# Minibinder mutations against a WXG100 family protein

The target was a WXG100 family type VII secretion target from Lachnospiraceae, possibly a single domain of it.

Target sequence: MSRIDIDLQRALRQADQIDGLAGQLEKLAGNRLGTSLQNLSAGWKGESAGLYCEKGNRLAGNMAQTARNMKVTAENIRIAARRIYNAEKKAEELAKKRTYGGN

Starting minibinder: DDDDDDELIKLLSEIIDLLEKVLESFFSPDEEEREVTRKKVVNNLRGLRRSLKNLFKEMLEFFKIFKKNSDAPAVKPVFEEFEEVEKQ

All the structures and binding effects described here were computed, and none was measured.

## Candidate 1: L11K and L48Y

Binding was modelled for L11K with L48Y, and the pair hurt it. Binder Leu11 had rested against target Gln24 and Leu25, and binder Leu48 against target Asn69, Met70 and Thr73. The variant could not be placed reliably, so its contacts were unknown. A new charge or a bulky ring may have disrupted the packing. The starting sequence remained the working design.

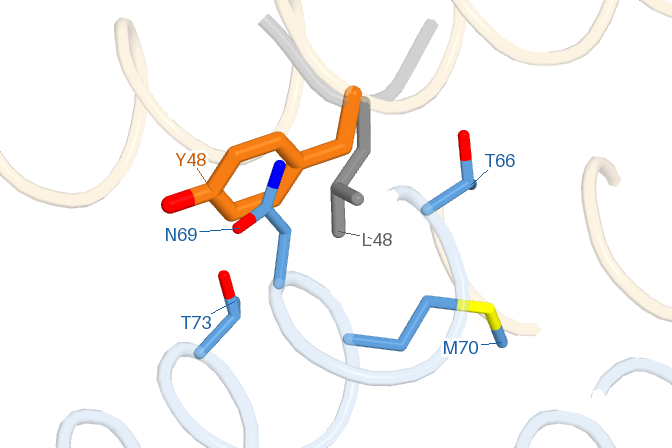
L48Y overlaid on the earlier pose near target Asn69, Met70 and Thr73, with the old side chain gray, the new one orange and target residues blue. Each close-up shows one of several predicted models, with close polar atoms joined by dashes; the text follows the consensus of the predictions, so the two can differ.

## Candidate 2: V41I and N44E

The V41I and N44E variant was predicted to gain affinity. Ile41 kept valine's contacts with target Asn76 and Ile77 and also reached Ala80. Asn44 had hydrogen-bonded to target Asn76, whereas Glu44 bonded to both Asn76 and Thr73. Binder Asp4 also gained a salt bridge to target Arg32. The longer side chains plausibly fitted this partly polar surface better, though their contributions could not be separated. Both entered the working design.

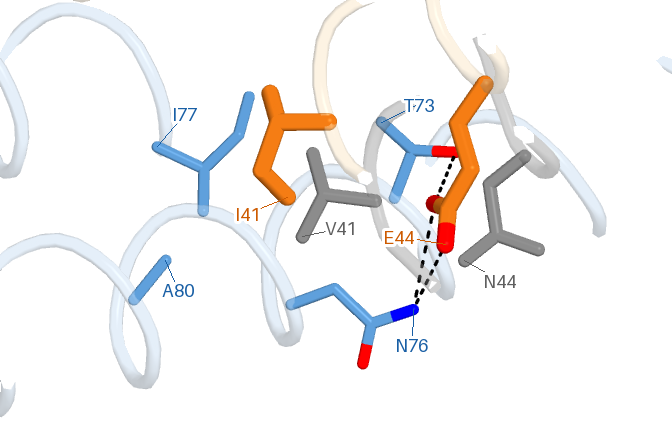
V41I and N44E beside target Thr73, Asn76, Ile77 and Ala80.

## Candidate 3: L11F and I65V

With L11F and I65V, predicted affinity held about level. Leu11 had touched target Leu21, Gln24 and Leu25, but Phe11 kept only Leu21, and the binder repositioned. Val65 met target Tyr52 just as isoleucine had. Binder Leu8 lost contacts while binder Phe26 gained one, perhaps in partial compensation. Neither mutation was kept.

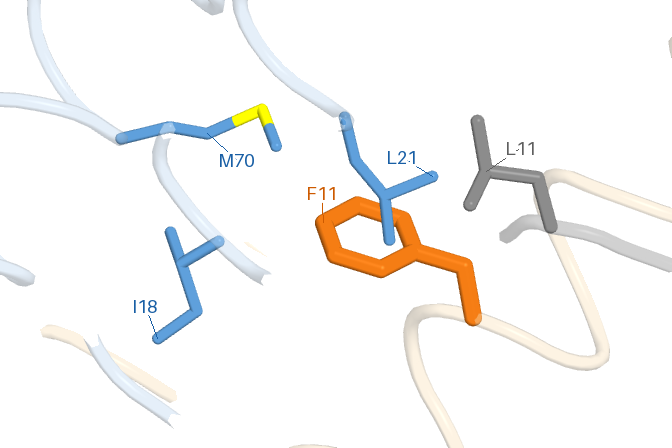
L11F near target Ile18, Leu21 and Met70, with the old binder overlaid on the new pose.

## Candidate 4: V42R and V75A

Set against the working design, the V42R and V75A variant was expected to bind about the same. Binder position 42 had no lasting contact with the target as either residue. Ala75 still reached target Trp44, so valine's extra carbons appeared dispensable. The working design stayed unchanged.

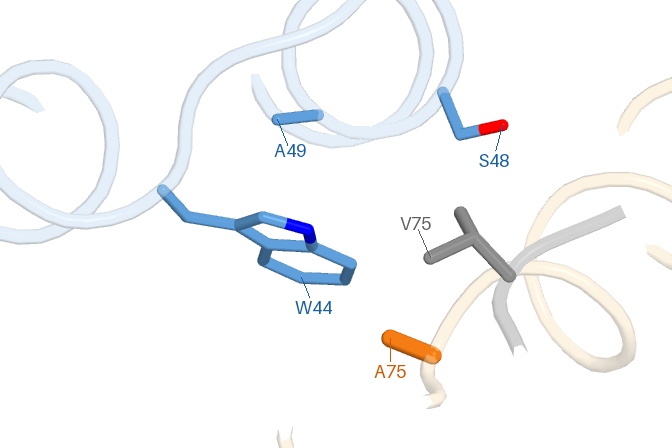
V75A near target Trp44, Ser48 and Ala49.

## Candidate 5: L11K and E58N

In terms of predicted binding, L11K with E58N was neither a gain nor a loss. Lys11 gave up leucine's contacts with target Leu21, Gln24 and Leu25. Asn58 lost glutamate's hydrogen bond to target Asn62 and only grazed target Leu59. The binder also shifted, and the contacts did not explain why these losses were tolerated. The result cast suspicion on L48Y in candidate 1, although the backgrounds differed. Neither mutation was adopted.

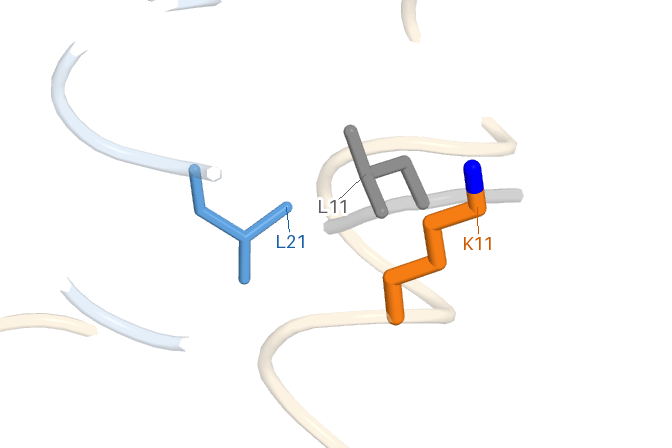
L11K near target Leu21, with the old binder overlaid on the new pose.

## Candidate 6: D4E and I65L

Modelling D4E with I65L showed that they neither helped nor hurt binding. Asp4 had formed a salt bridge with target Arg32, which Glu4 scarcely reached. Leu65 kept isoleucine's contact with target Tyr52, adding a backbone hydrogen bond to it and a contact with target Lys55. Loss and gain may have cancelled, and the pair was set aside.

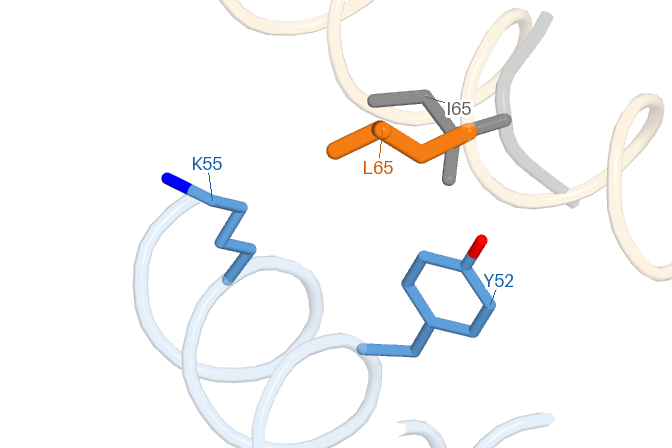
I65L beside target Tyr52 and Lys55.

## Candidate 7: F26D and L55K

The F26D and L55K variant was predicted to lose a great deal of affinity. Binder Phe26 had covered target Ile77 and Ile84, while binder Leu55 lay against target Asn62, Met63 and Thr66. No dependable arrangement emerged for the variant. Burying charge is costly, and either mutation could have imposed that cost. Both were dropped.

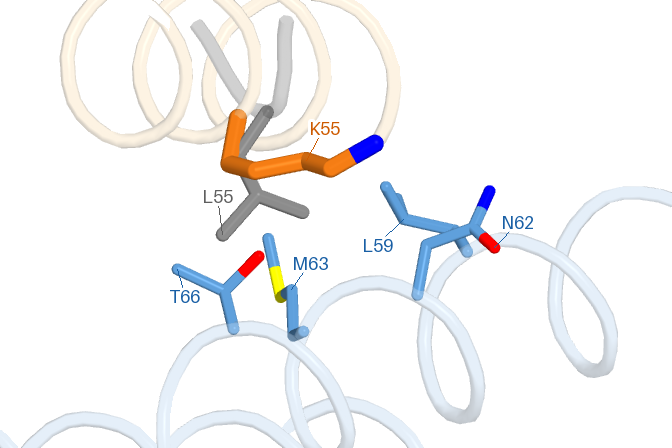
L55K with target Leu59, Asn62, Met63 and Thr66.

## Candidate 8: L18A and S25Y

After L18A and S25Y, computed affinity was essentially unchanged. Leu18 had contacted target Gln17, Ile18 and Leu21, whereas alanine only brushed Ile18. Tyr25 traded serine's hydrogen bond to target Gln14 for contacts with target Asp7, Arg10 and Ala11. The ring may have made up for the lost leucine surface. Neither was retained.

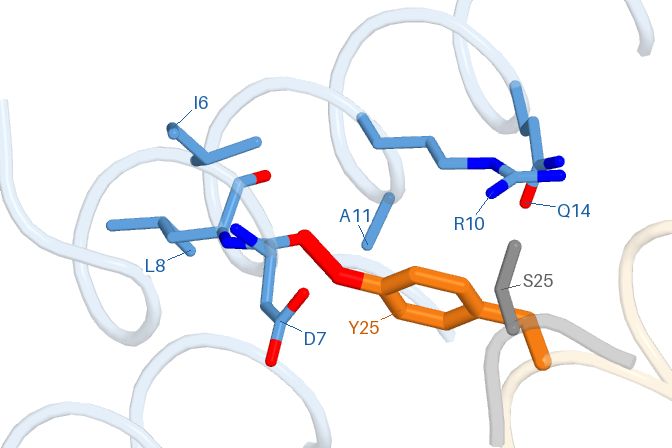
S25Y near target Asp7, Arg10, Ala11 and Gln14.

## Candidate 9: I15V and T37E

Compared with the working design, the I15V and T37E variant was predicted to bind tighter. Val15 preserved isoleucine's contacts with target Leu21 and Met70. Thr37 had touched target Ala80 and Ile84; Glu37 kept Ile84 and formed a salt bridge with target Arg83. Binder Phe27 also picked up target Ile4 and Asp7. The charge pairing was an appealing explanation, though it was not tested alone. Both mutations joined the working design.

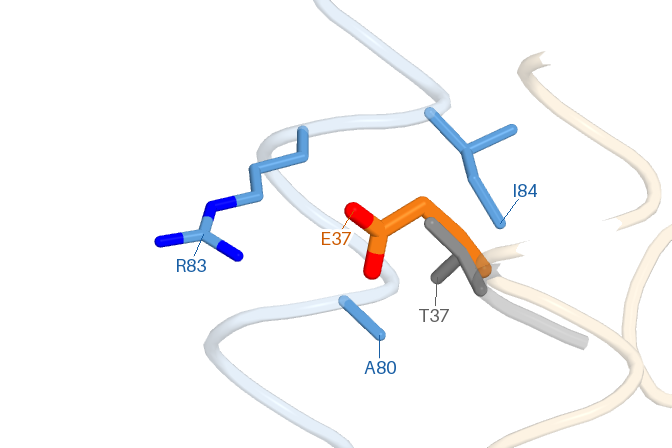
T37E beside target Ala80, Arg83 and Ile84.

## Candidate 10: E7K and E86L

For predicted binding, E7K with E86L was a step backward. Glu7 had leaned on target Leu28, which Lys7 hardly touched. Leu86 lost glutamate's faint contact with target Lys55. Both mutations removed negative charge near positive target residues, Arg32 and Lys55 respectively, which may explain the decline. The pair was discarded.

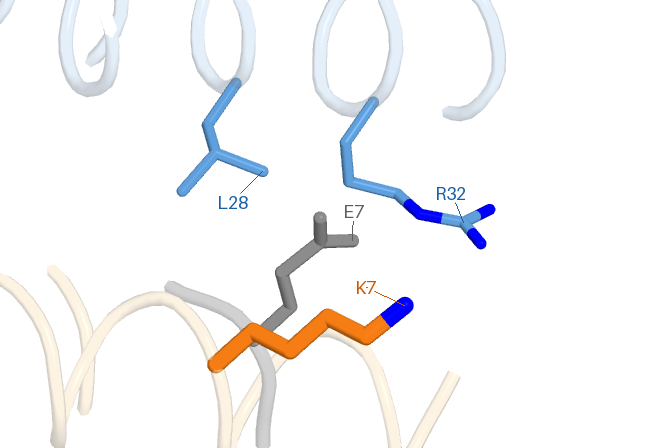
E7K near target Leu28 and Arg32.

## Candidate 11: L52Y and S70Y

In the model, L52Y with S70Y hurt binding. Tyr52 kept leucine's contact with target Thr66 and added target Leu25, but binder Leu19 lost target Ile18. Binder position 70 stayed clear of the target throughout. The ring at 52 may have crowded the interface despite its extra contact. Neither tyrosine was kept.

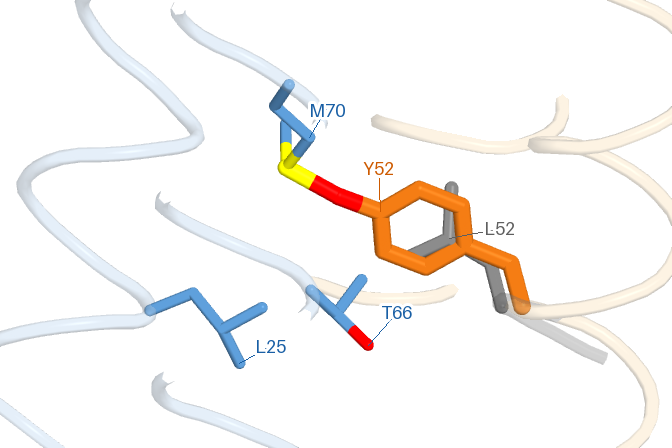
L52Y among target Leu25, Thr66 and Met70.

## Candidate 12: V22N and F79Y

The V22N and F79Y variant was expected to lose affinity. Val22 had sat against target Gln14, while Asn22 met target Arg10 instead. The binder moved, and its Leu11, Val15 and Leu18 each lost a contact. Neither residue at binder position 79 engaged the target consistently, so the polar replacement at 22 seemed the likelier cause. Both were left out.

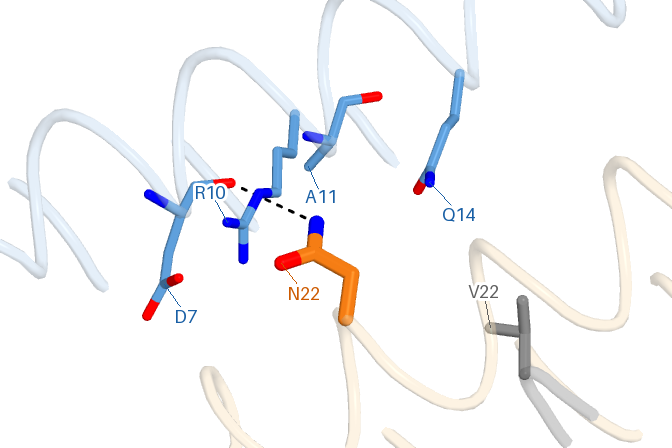
V22N near target Arg10 and Gln14, with the old binder overlaid on the new pose.

## Candidate 13: F27N and I41G

As a result of F27N and I41G, predicted affinity fell sharply. Binder Phe27 had spanned target Ile4, Asp7, Leu8, Ala81 and Ile84, and binder Ile41 had covered target Asn76, Ile77 and Ala80. The variant's position on the target was left uncertain. Both mutations removed nonpolar surface, and glycine may also have destabilized the binder's second helix. Neither went forward.

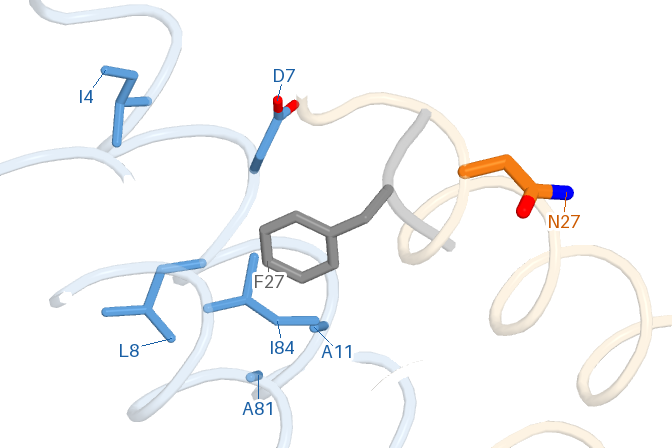
F27N near target Ile4, Asp7, Leu8, Ala81 and Ile84.

## Candidate 14: L8P and E83Q

The L8P and E83Q variant and the working design were predicted to bind about equally. Pro8 kept leucine's contact with target Leu28 but lost Met63, and binder position 83 remained uninvolved. Binder Ala74 and Val75 gained contacts elsewhere. Proline usually disrupts helices, but may have been tolerated this close to the start of one. The working design stood.

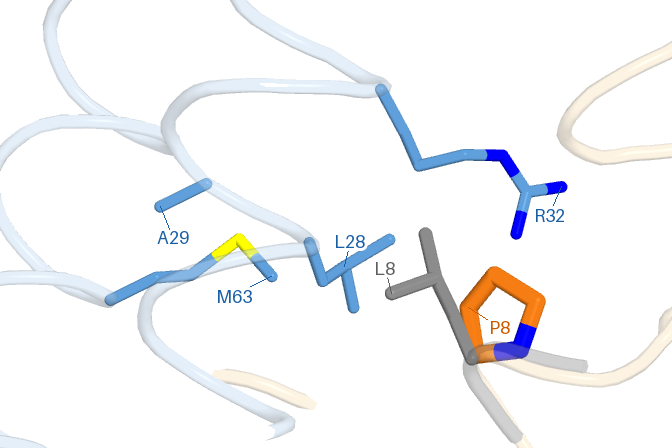
L8P near target Leu28, Arg32 and Met63.

## Candidate 15: F63Y and E86K

In predicted binding, F63Y with E86K was a large step backward. Binder position 63 made no stable target contact before or after, and Lys86 lost glutamate's slight touch on target Lys55. The binder shifted, with its Phe27 losing target Ile4, Asp7 and Ala81. Local contacts did not account for so large an effect; charge repulsion or disturbed packing within the binder were possibilities. Both mutations were rejected.

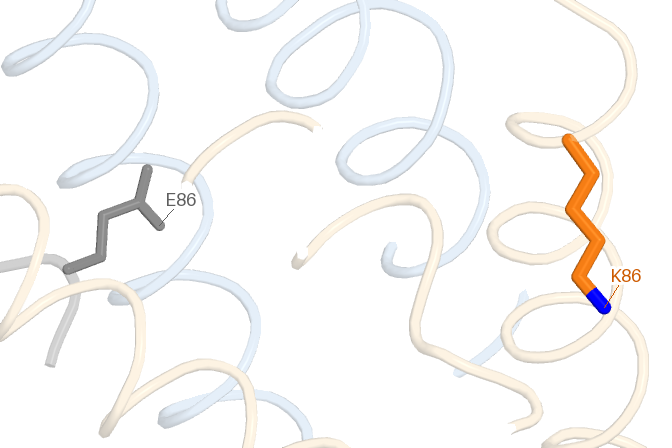
E86K with the old binder overlaid on the new pose and no target residue close enough to draw.

## Candidate 16: D4E and F62I

Binding was computed for D4E with F62I, and the pair helped. Asp4 had only skimmed target Arg32, while Glu4 settled against target Asn31. Ile62 kept phenylalanine's contacts with target Tyr52, Lys55 and Leu59, but lost Leu33, Gly56 and a backbone hydrogen bond to Tyr52. Binder Ile65 gained target Lys55. The smaller residue may have let the helix sit more comfortably. D4E had brought no net gain in candidate 6, hinting at F62I without isolating it. Both entered the working design.

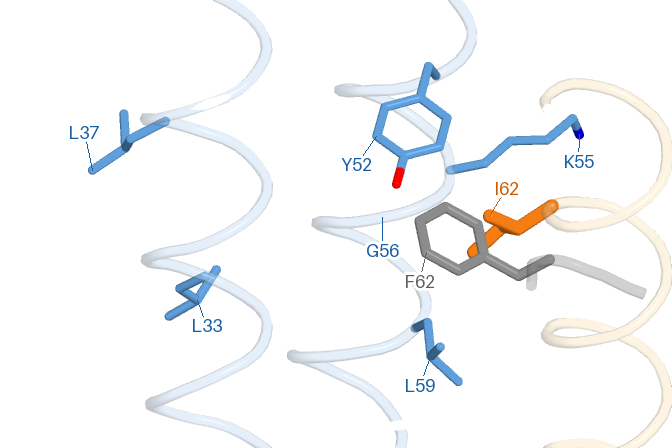
F62I near target Leu33, Tyr52, Lys55, Gly56 and Leu59.

## Candidate 17: L19F and L55Q

The L19F and L55Q variant was predicted to bind far more weakly. Leu19 had grazed target Ile18, whereas Phe19 met target Thr73 and Ile77 as the binder changed position. Gln55 exchanged leucine's contacts with target Asn62, Met63 and Thr66 for a hydrogen bond to Asn69. Together with candidate 7, this suggested that position 55 needed a nonpolar side chain, though the ring at 19 could also have displaced the binder. Neither was kept.

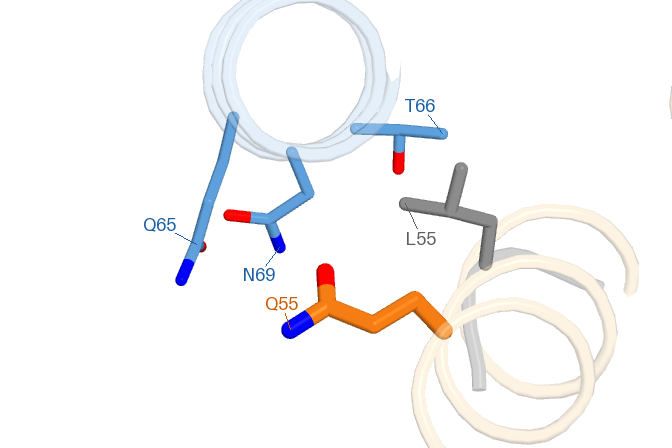
L55Q near target Gln65, Thr66 and Asn69, with the old binder overlaid on the new pose.

## Candidate 18: E4Q and F26N

With E4Q and F26N, modelled affinity dropped steeply. Gln4 contacted target Arg32 where glutamate had met Asn31. Phe26 had nestled among target Ala11, Ala80, Ala81 and Ile84, but Asn26 only brushed target Asp7, Arg10 and Ala11. As in candidate 7, losing the ring probably left a hydrophobic patch uncovered. The pair was dropped.

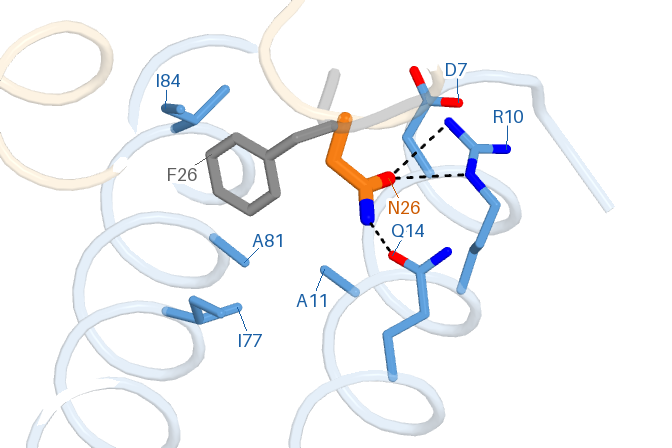
F26N near target Asp7, Arg10, Ala11, Ala81 and Ile84.

## Candidate 19: V15L and M59N

Relative to the working design, the V15L and M59N variant was expected to bind more weakly. Leu15 kept valine's contacts with target Leu21 and Met70. Binder Met59 had pressed against target Leu59, which the shorter, polar asparagine scarcely reached. That loss was a plausible cause, although binder Leu18 and Phe26 also lost contacts. Neither mutation was adopted.

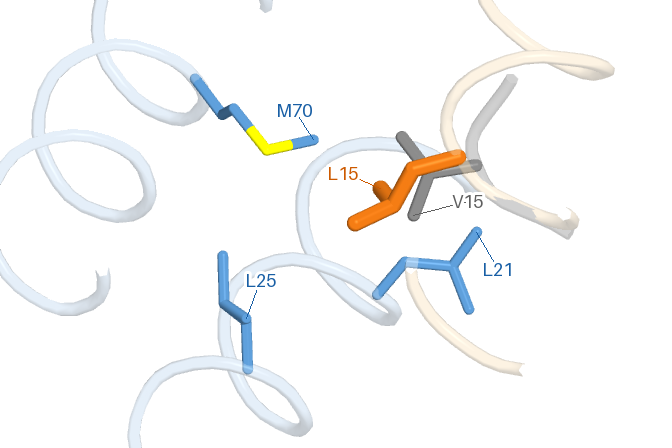
V15L beside target Leu21, Leu25 and Met70.

## The resulting design and what the target favored

Candidate 16 was the best design, carrying D4E, I15V, T37E, V41I, N44E and F62I. It was predicted to bind far better than the start, with a confidently modelled interface.

Final sequence: DDDEDDELIKLLSEVIDLLEKVLESFFSPDEEEREVERKKIVNELRGLRRSLKNLFKEMLEIFKIFKKNSDAPAVKPVFEEFEEVEKQ

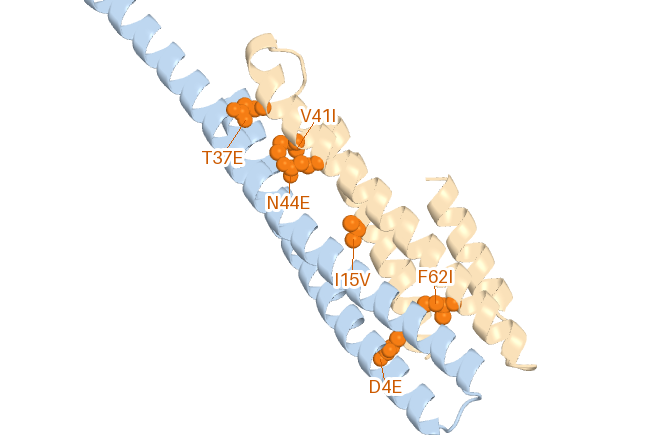
The final complex, with the target pale blue, the binder pale orange and side chains that differ from the start as orange spheres.

The predictions favored a long nonpolar face, although mutations always came in pairs, so single-position preferences remained inferences. Binder Phe26 and Phe27 covered the target patch around Ile4, Ala11, Ala81 and Ile84. Binder Ile41, Leu48, Leu52, Leu55, Met59 and Ile62 followed the target from Ala80 back to Tyr52, where aliphatic side chains and methionine appeared to suit. Valine served at binder positions 15 and 22, while 11, 18 and 65 seemed more forgiving.

At the polar edge, the predictions favored binder Glu37 paired with target Arg83, and binder Glu44 hydrogen-bonded to target Thr73 and Asn76. They argued against polar replacements at binder positions 22, 26, 27, 55 and 59, glycine at 41, tyrosine at 48 or 52, and giving up the glutamates at 7 and 86.